# Changing a minibinder against a Streptomyces oxidase-family protein

A phenylalanine sits among the helices of the target site, with methionine, leucine and tyrosine side chains for company and more polar loops beyond. The target is a pyridoxamine 5'-phosphate oxidase family protein from an unclassified Streptomyces, and the binder is a helical protein of 92 residues.

Target sequence: MDQHAIDTELADAAELLDAASSGHLAYTAKDGTPRVVLVGIYWTGEQFVISTAASAPKVAALQAHPTVALAVDAGGTPDQARALSVRGRVDVRIVDGVVEEYLAAARKSMDAEAAAQFEQNCRDLYDRMARIAITPTWARYYDFGAGRVPKFLQDLAERGGQ

Starting binder: PPPFRRKLEELRRRLARIRDFIDEELLRRLERLAEIMEKRGDYDRFDAFLSTFQRIFARAIEARDGGDEDAREEVEEEFESLIEFFLYFMAR

None of these binders was made or tested; all structures and binding effects are predictions.

At the start, the binder's fourth helix runs from the target's Pro57 and Lys58 to its Phe118, while the second helix rests on the target's Leu125 and Tyr126. Each variant is built on and compared with the template, meaning the best design so far. Changed residues always belong to the binder.

## Glu80→Ala

Is Glu80→Ala predicted to be deleterious to binding?

Result: Yes, severely. Glu80, in the fourth helix, lies against the target's Ala56, which alanine only grazes. Salt bridges also disappear from binder Arg32 to target Asp124 and from binder Glu74 to target Arg35. The shorter side chain may leave the helix poorly seated on this loop. The starting design remains the template.

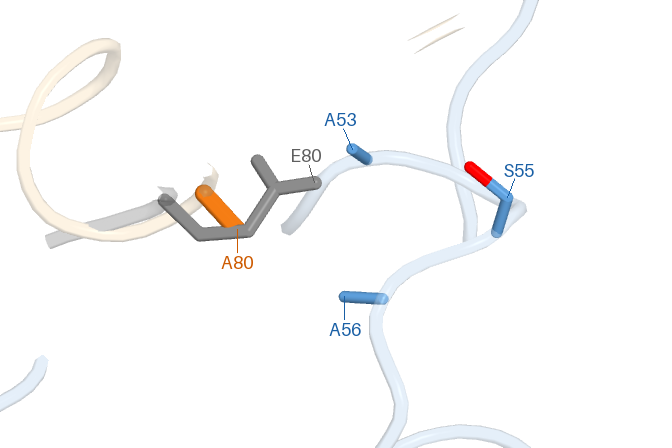
Glu80→Ala near target Ala53, Ser55 and Ala56, with the old side chain gray, the new one orange and target residues blue. These views use one predicted model apiece and draw its polar contacts as dashes; some don't hold up in repeat predictions, and the text doesn't count them.

## Arg32→Phe + Met90→Tyr + Arg92→Trp

Is this variant expected to be a poorer binder than the template?

Result: No, about equivalent. At the binder's tip, Arg92 only brushed the target's Ser109, whereas tryptophan settles against its Ala114, Gln117, Phe118 and Asn121. Phe32 still touches the target's Asp124 and Leu125 but cannot form a salt bridge, and Tyr90 finds no lasting partner. Binder Asp23 also loses its hydrogen bond to target Ser55. Gains and losses may cancel, and the template stays.

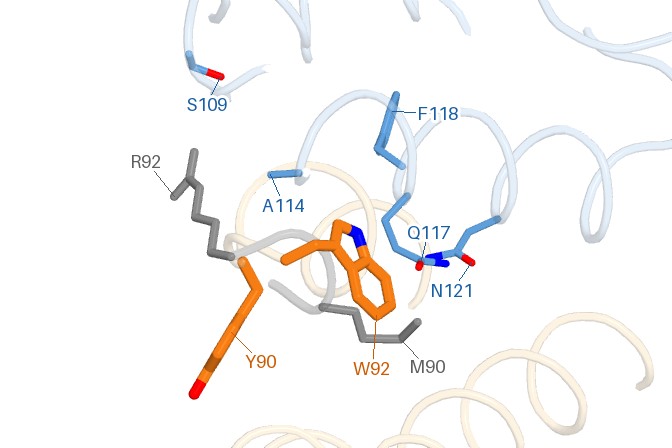
Arg92→Trp and Met90→Tyr, with target Ser109, Ala114, Gln117, Phe118 and Asn121.

## Glu25→Phe + Glu74→Asn + Arg92→Lys

What happens to predicted binding in this variant?

Result: It likely stays put. In the fourth helix, Asn74 replaces a salt bridge to the target's Arg35 with a hydrogen bond, preserving a polar link. Phe25 makes only glancing contact with the target's Ser55, and Lys92 has no steady partner. The changes are not kept.

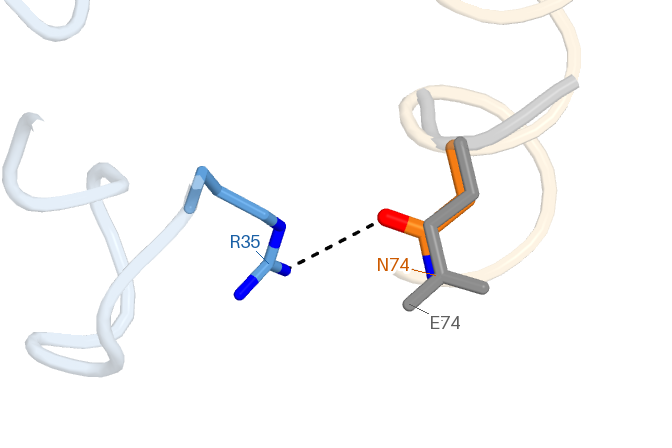
Glu74→Asn beside target Arg35.

## Glu80→Leu + Glu84→Met + Tyr88→Phe

Are these fourth-helix changes deleterious to modelled binding?

Result: Yes, by a large margin. Leu80 still meets the target's Ala56. Met84 exchanges a hydrogen bond to the target's Thr52 for contact with its Leu38, and Phe88 keeps the target's Ala106 and Phe118 but loses Met110. Each change removes a polar group, which this face may need, though none can be blamed alone. The template stands.

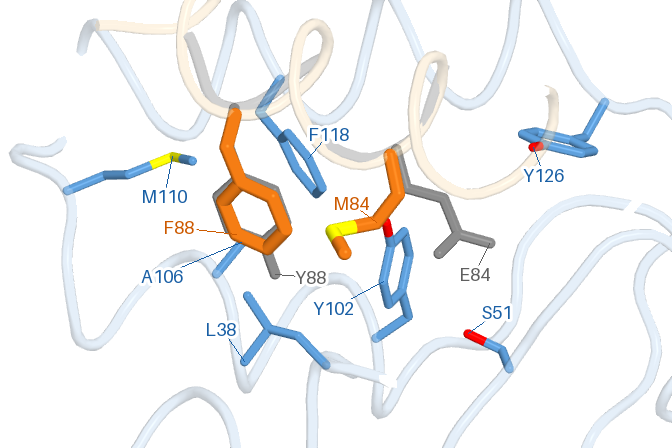
Tyr88→Phe and Glu84→Met, with target residues including Leu38, Ala106, Met110 and Phe118.

## Asp70→Glu + Glu73→Lys + Ile83→Ala

Is this variant predicted to bind more poorly than the template?

Result: Yes, far more poorly. Glu73 paired with the target's Lys30 and lay on its Pro57; lysine does neither, plausibly because positive charges repel. Glu70 retains a negative charge near the target's Asp31, and Ala83 gives up light contact with its Leu125 and Tyr126. Other acids along the fourth helix switch partners, so the cause may be shared. All these changes are dropped.

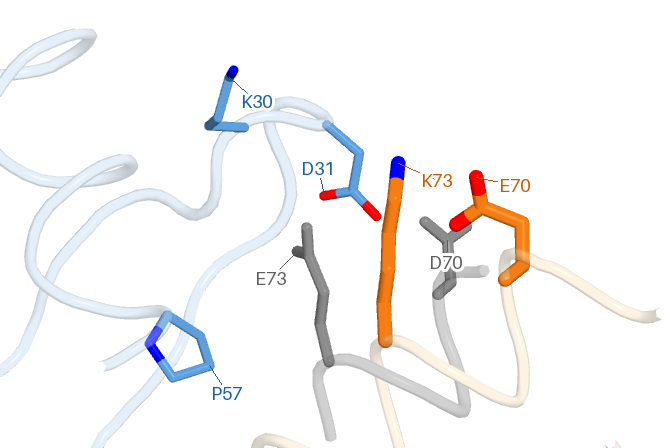
Glu73→Lys and Asp70→Glu near target Lys30, Asp31 and Pro57.

## Arg29→Leu

What happens to computed binding in the Arg29→Leu variant?

Result: It likely goes up. Both side chains reach from the second helix to the target's Leu125 and Tyr126, but leucine covers this greasy patch without bringing a charge, which probably suits it better. Nearby, binder Glu25 now hydrogen-bonds to the side chain and backbone of target Ser55. The gain comes despite the loss of the binder's Arg32 and Glu74 salt bridges and its Glu84 hydrogen bond. This variant becomes the template.

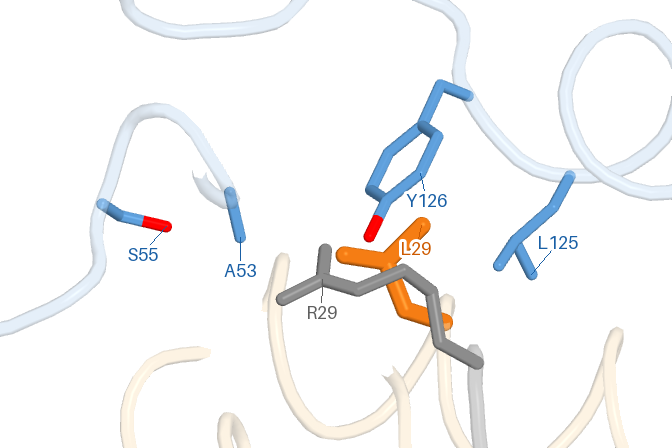
Arg29→Leu, with target Ala53, Ser55, Leu125 and Tyr126.

## Leu33→Val + Glu80→Leu + Met90→Leu

Is this combination expected to be deleterious to binding?

Result: Yes, deleterious. In the current template, Glu80 hydrogen-bonds to the target's Thr52 and forms a salt bridge with its Lys58. Leucine can do neither and keeps only the contact with target Ala56. Val33 sits more firmly on the target's Leu125, and Leu90 stays marginal. Losing the carboxylate is the likeliest cause, in line with the earlier changes at position 80. The template is retained.

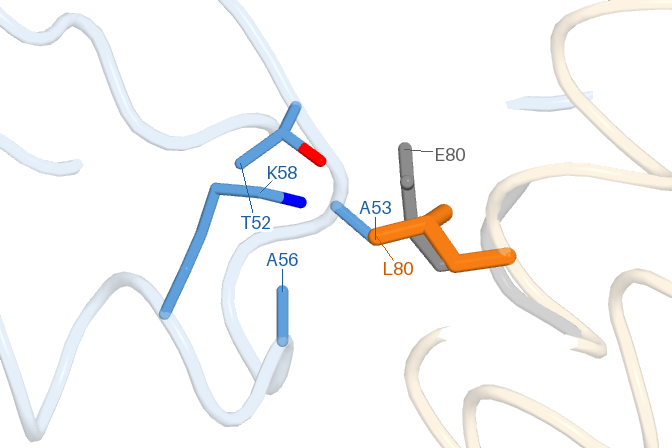
Glu80→Leu among target Thr52, Ala53, Ala56 and Lys58.

## Pro3→Tyr + Tyr88→Trp + Arg92→Gln

Is this variant a poorer binder than the template in the predictions?

Result: No, it is a better binder. Tyr88, near the end of the fourth helix, touched the target's Met110 and Phe118. Tryptophan keeps those, extends to the target's Ala105 and Ala106, and both contacts and hydrogen-bonds to its Tyr102. Binder Leu87 also reaches that tyrosine. A broad ring with a hydrogen-bond donor seems well matched to this mostly nonpolar hollow.

Positions 3 and 92 have no steady target contact before or after, so Trp88 is the probable source of the gain, although it is not tried alone. All three changes enter the template.

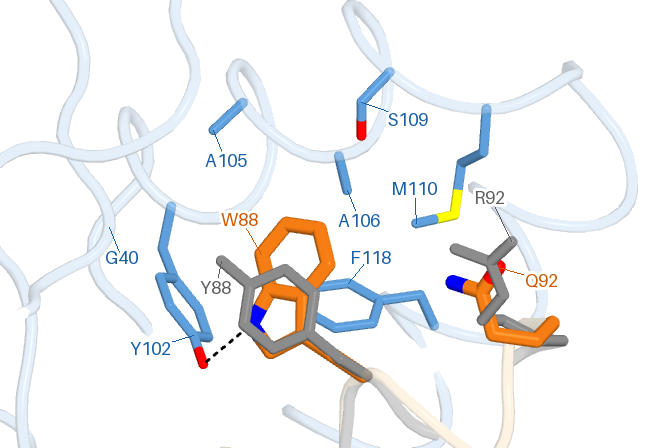
Tyr88→Trp and Arg92→Gln, with target residues including Tyr102, Ala105, Ala106, Met110 and Phe118.

## Met90→Ile

What happens to predicted binding with Met90→Ile?

Result: It likely holds steady. Either side chain only skims the target's Asn121, suggesting that this fourth-helix position contributes little. Binder Leu87 slips off target Tyr102 without evident cost. Met90 stays.

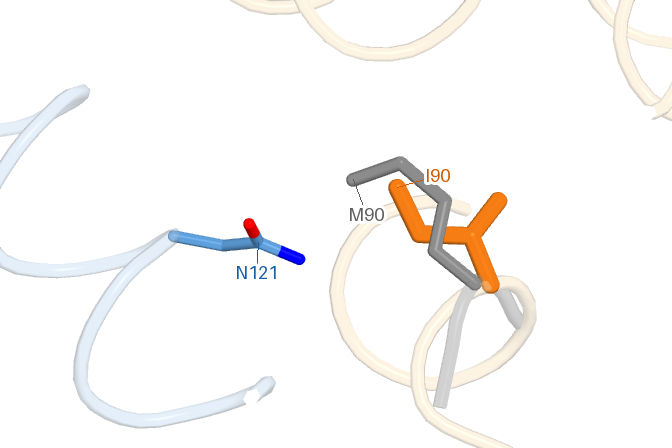
Met90→Ile beside target Asn121.

## Phe4→Tyr

Is Phe4→Tyr deleterious to computed binding?

Result: No, it is essentially neutral. This first-helix position makes no steady contact with the target, so the added hydroxyl has no apparent partner there. The template keeps Phe4.

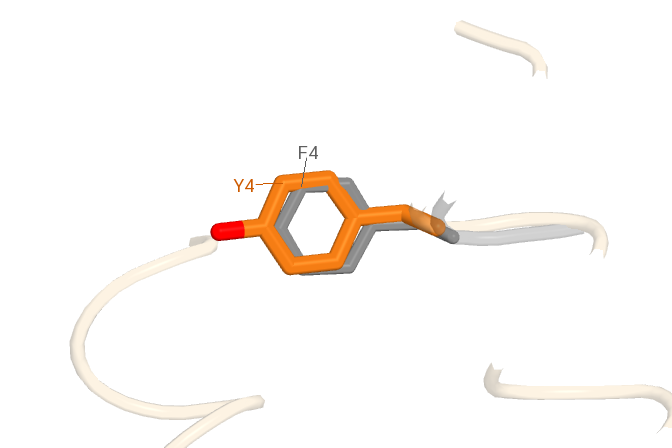
Phe4→Tyr, with no target residue close enough to be drawn.

## Arg40→His

Is the Arg40→His variant expected to bind more poorly than the template?

Result: No, about equally well. In the template's second helix, Arg40 lightly touches the target's Gln117 and Asn121. Histidine rests on the former and hydrogen-bonds to the latter, while binder Ile36 gains contact with target Leu125. Perhaps a bond at this polar edge does little more than replace one to water. The change is not adopted.

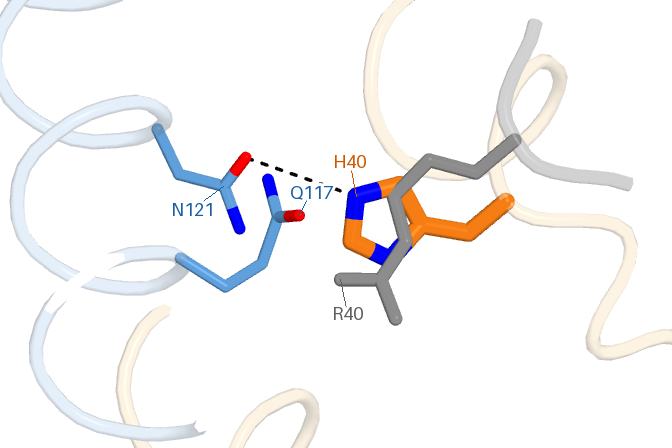
Arg40→His with target Gln117 and Asn121.

## Arg40→Asn

What happens to modelled binding in the Arg40→Asn variant?

Result: It likely changes little. Asparagine, like arginine, only brushes the target's Gln117 and Asn121, and binder Ile36 again meets target Leu125. The position appears to tolerate varied polar side chains without needing a positive charge. Arg40 remains.

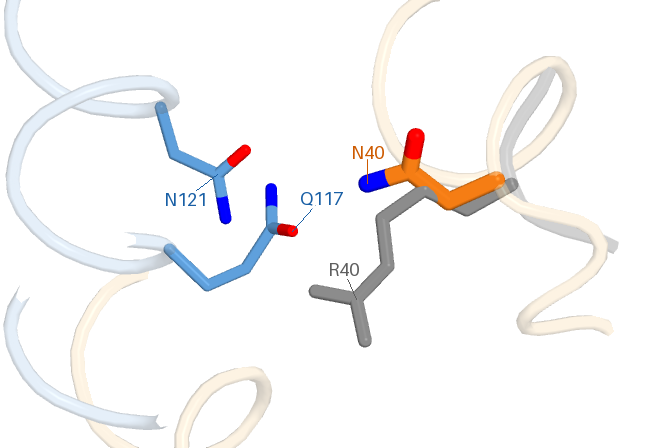
Arg40→Asn with target Gln117 and Asn121.

## Leu26→Ala + Leu29→Tyr + Glu73→Pro

Are these changes predicted to be deleterious to binding?

Result: No, together they are about neutral. Tyr29 keeps the target's Leu125 and Tyr126, adds its Ala53 and hydrogen-bonds to the backbone of its Asp127. Ala26 loses a faint touch on target Ala53, and Pro73 still lies on target Pro57. Against the gains, binder Glu80 loses its salt bridge, and binder Leu87 leaves target Tyr102 and Phe118. These effects may offset each other, and the template is unchanged.

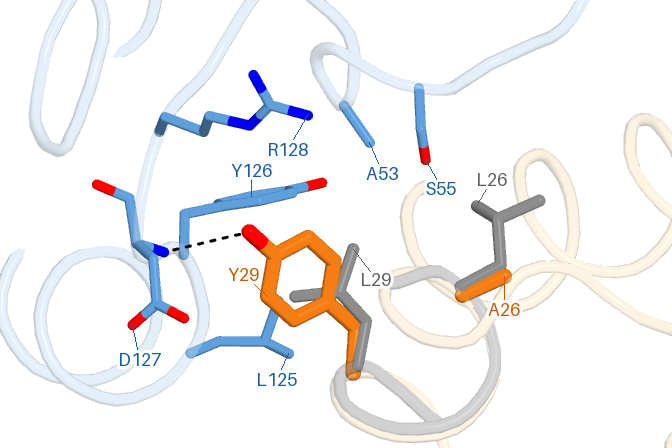
Leu29→Tyr and Leu26→Ala, with target residues including Ala53, Leu125, Tyr126 and Asp127.

## Ile83→Glu

Is the Ile83→Glu variant computed to be a poorer binder than the template?

Result: Yes, a poorer binder. Ile83, in the fourth helix, lightly touches the target's Leu125 and Tyr126. Glutamate contacts and hydrogen-bonds to that tyrosine, but a charge beside a nonpolar patch may cost more than the bond repays. Binder Glu77 also loses its packing and backbone hydrogen bond with target Lys58. Ile83 is kept.

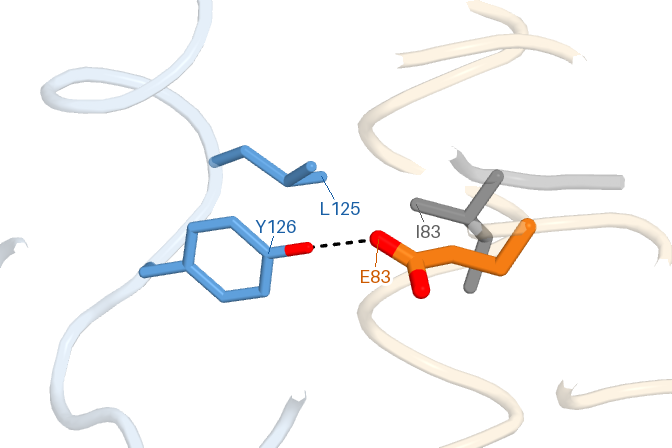
Ile83→Glu beside target Leu125 and Tyr126.

## Glu69→Asp + Glu76→Lys + Glu80→Arg

What happens to predicted binding with these fourth-helix changes?

Result: It likely goes down. Arg80 keeps contact with the target's Ala56 but loses the hydrogen bond to its Thr52, and puts a positive charge near its Lys58 where a salt bridge had been. Lys76 still rests on the target's Pro57, and position 69 remains out of contact. Repulsion at position 80 is the probable explanation, though it is not isolated. The template stays.

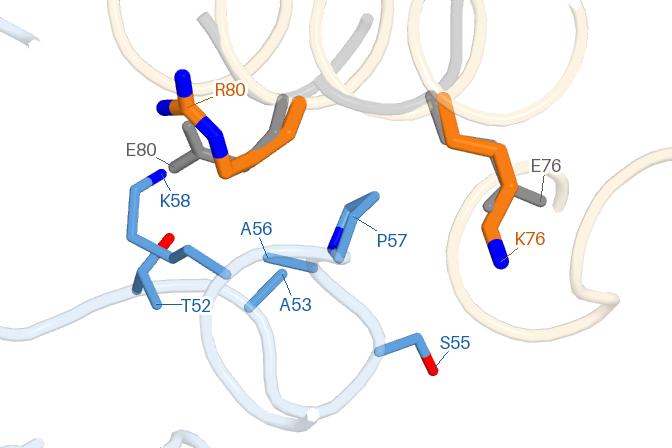
Glu80→Arg and Glu76→Lys, with target residues including Thr52, Ala56, Pro57 and Lys58.

## The final design

The best design carries Pro3→Tyr + Arg29→Leu + Tyr88→Trp + Arg92→Gln. It is predicted to bind far better than the starting design, and its interface is modelled with confidence.

Final binder: PPYFRRKLEELRRRLARIRDFIDEELLRLLERLAEIMEKRGDYDRFDAFLSTFQRIFARAIEARDGGDEDAREEVEEEFESLIEFFLWFMAQ

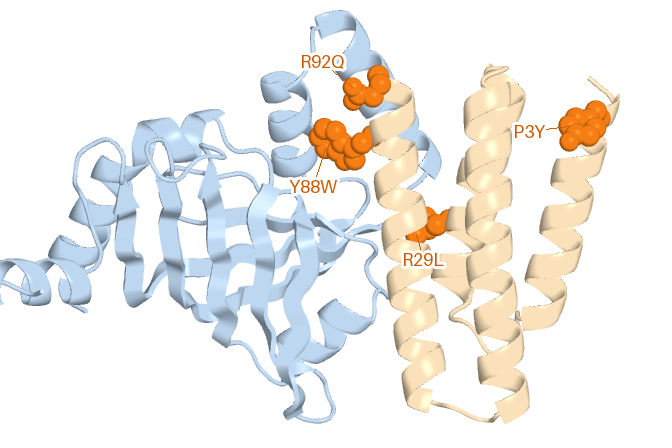
The final complex, with the target pale blue, the binder pale orange and side chains that differ from the start as orange spheres.

## What this target wants from a binder

The predictions favor a large aromatic side chain with a hydrogen-bond donor at binder position 88, where tryptophan meets the target's Tyr102, Ala105, Ala106, Met110 and Phe118. Binder Leu87 and Ala91 extend this nonpolar contact. By the target's Leu125 and Tyr126, uncharged side chains are favored: leucine, or possibly tyrosine, at binder position 29, and isoleucine at 83.

Around the target's Lys58, the models favor acids. Binder Glu77 and Glu80 both pair with it, and every variant replacing Glu80 fares worse. Binder Asp23 and Glu25 hydrogen-bond to target Ser55, with further salt bridges from binder Glu25 to target Arg128 and from binder Arg32 to target Asp127.

Binder positions 4, 40, 90 and 92 appear tolerant of the changes tried. The predictions argue against removing the acid at 80, adding charge at 83 or, less certainly, pointing positive side chains toward the target's Lys30 and Lys58.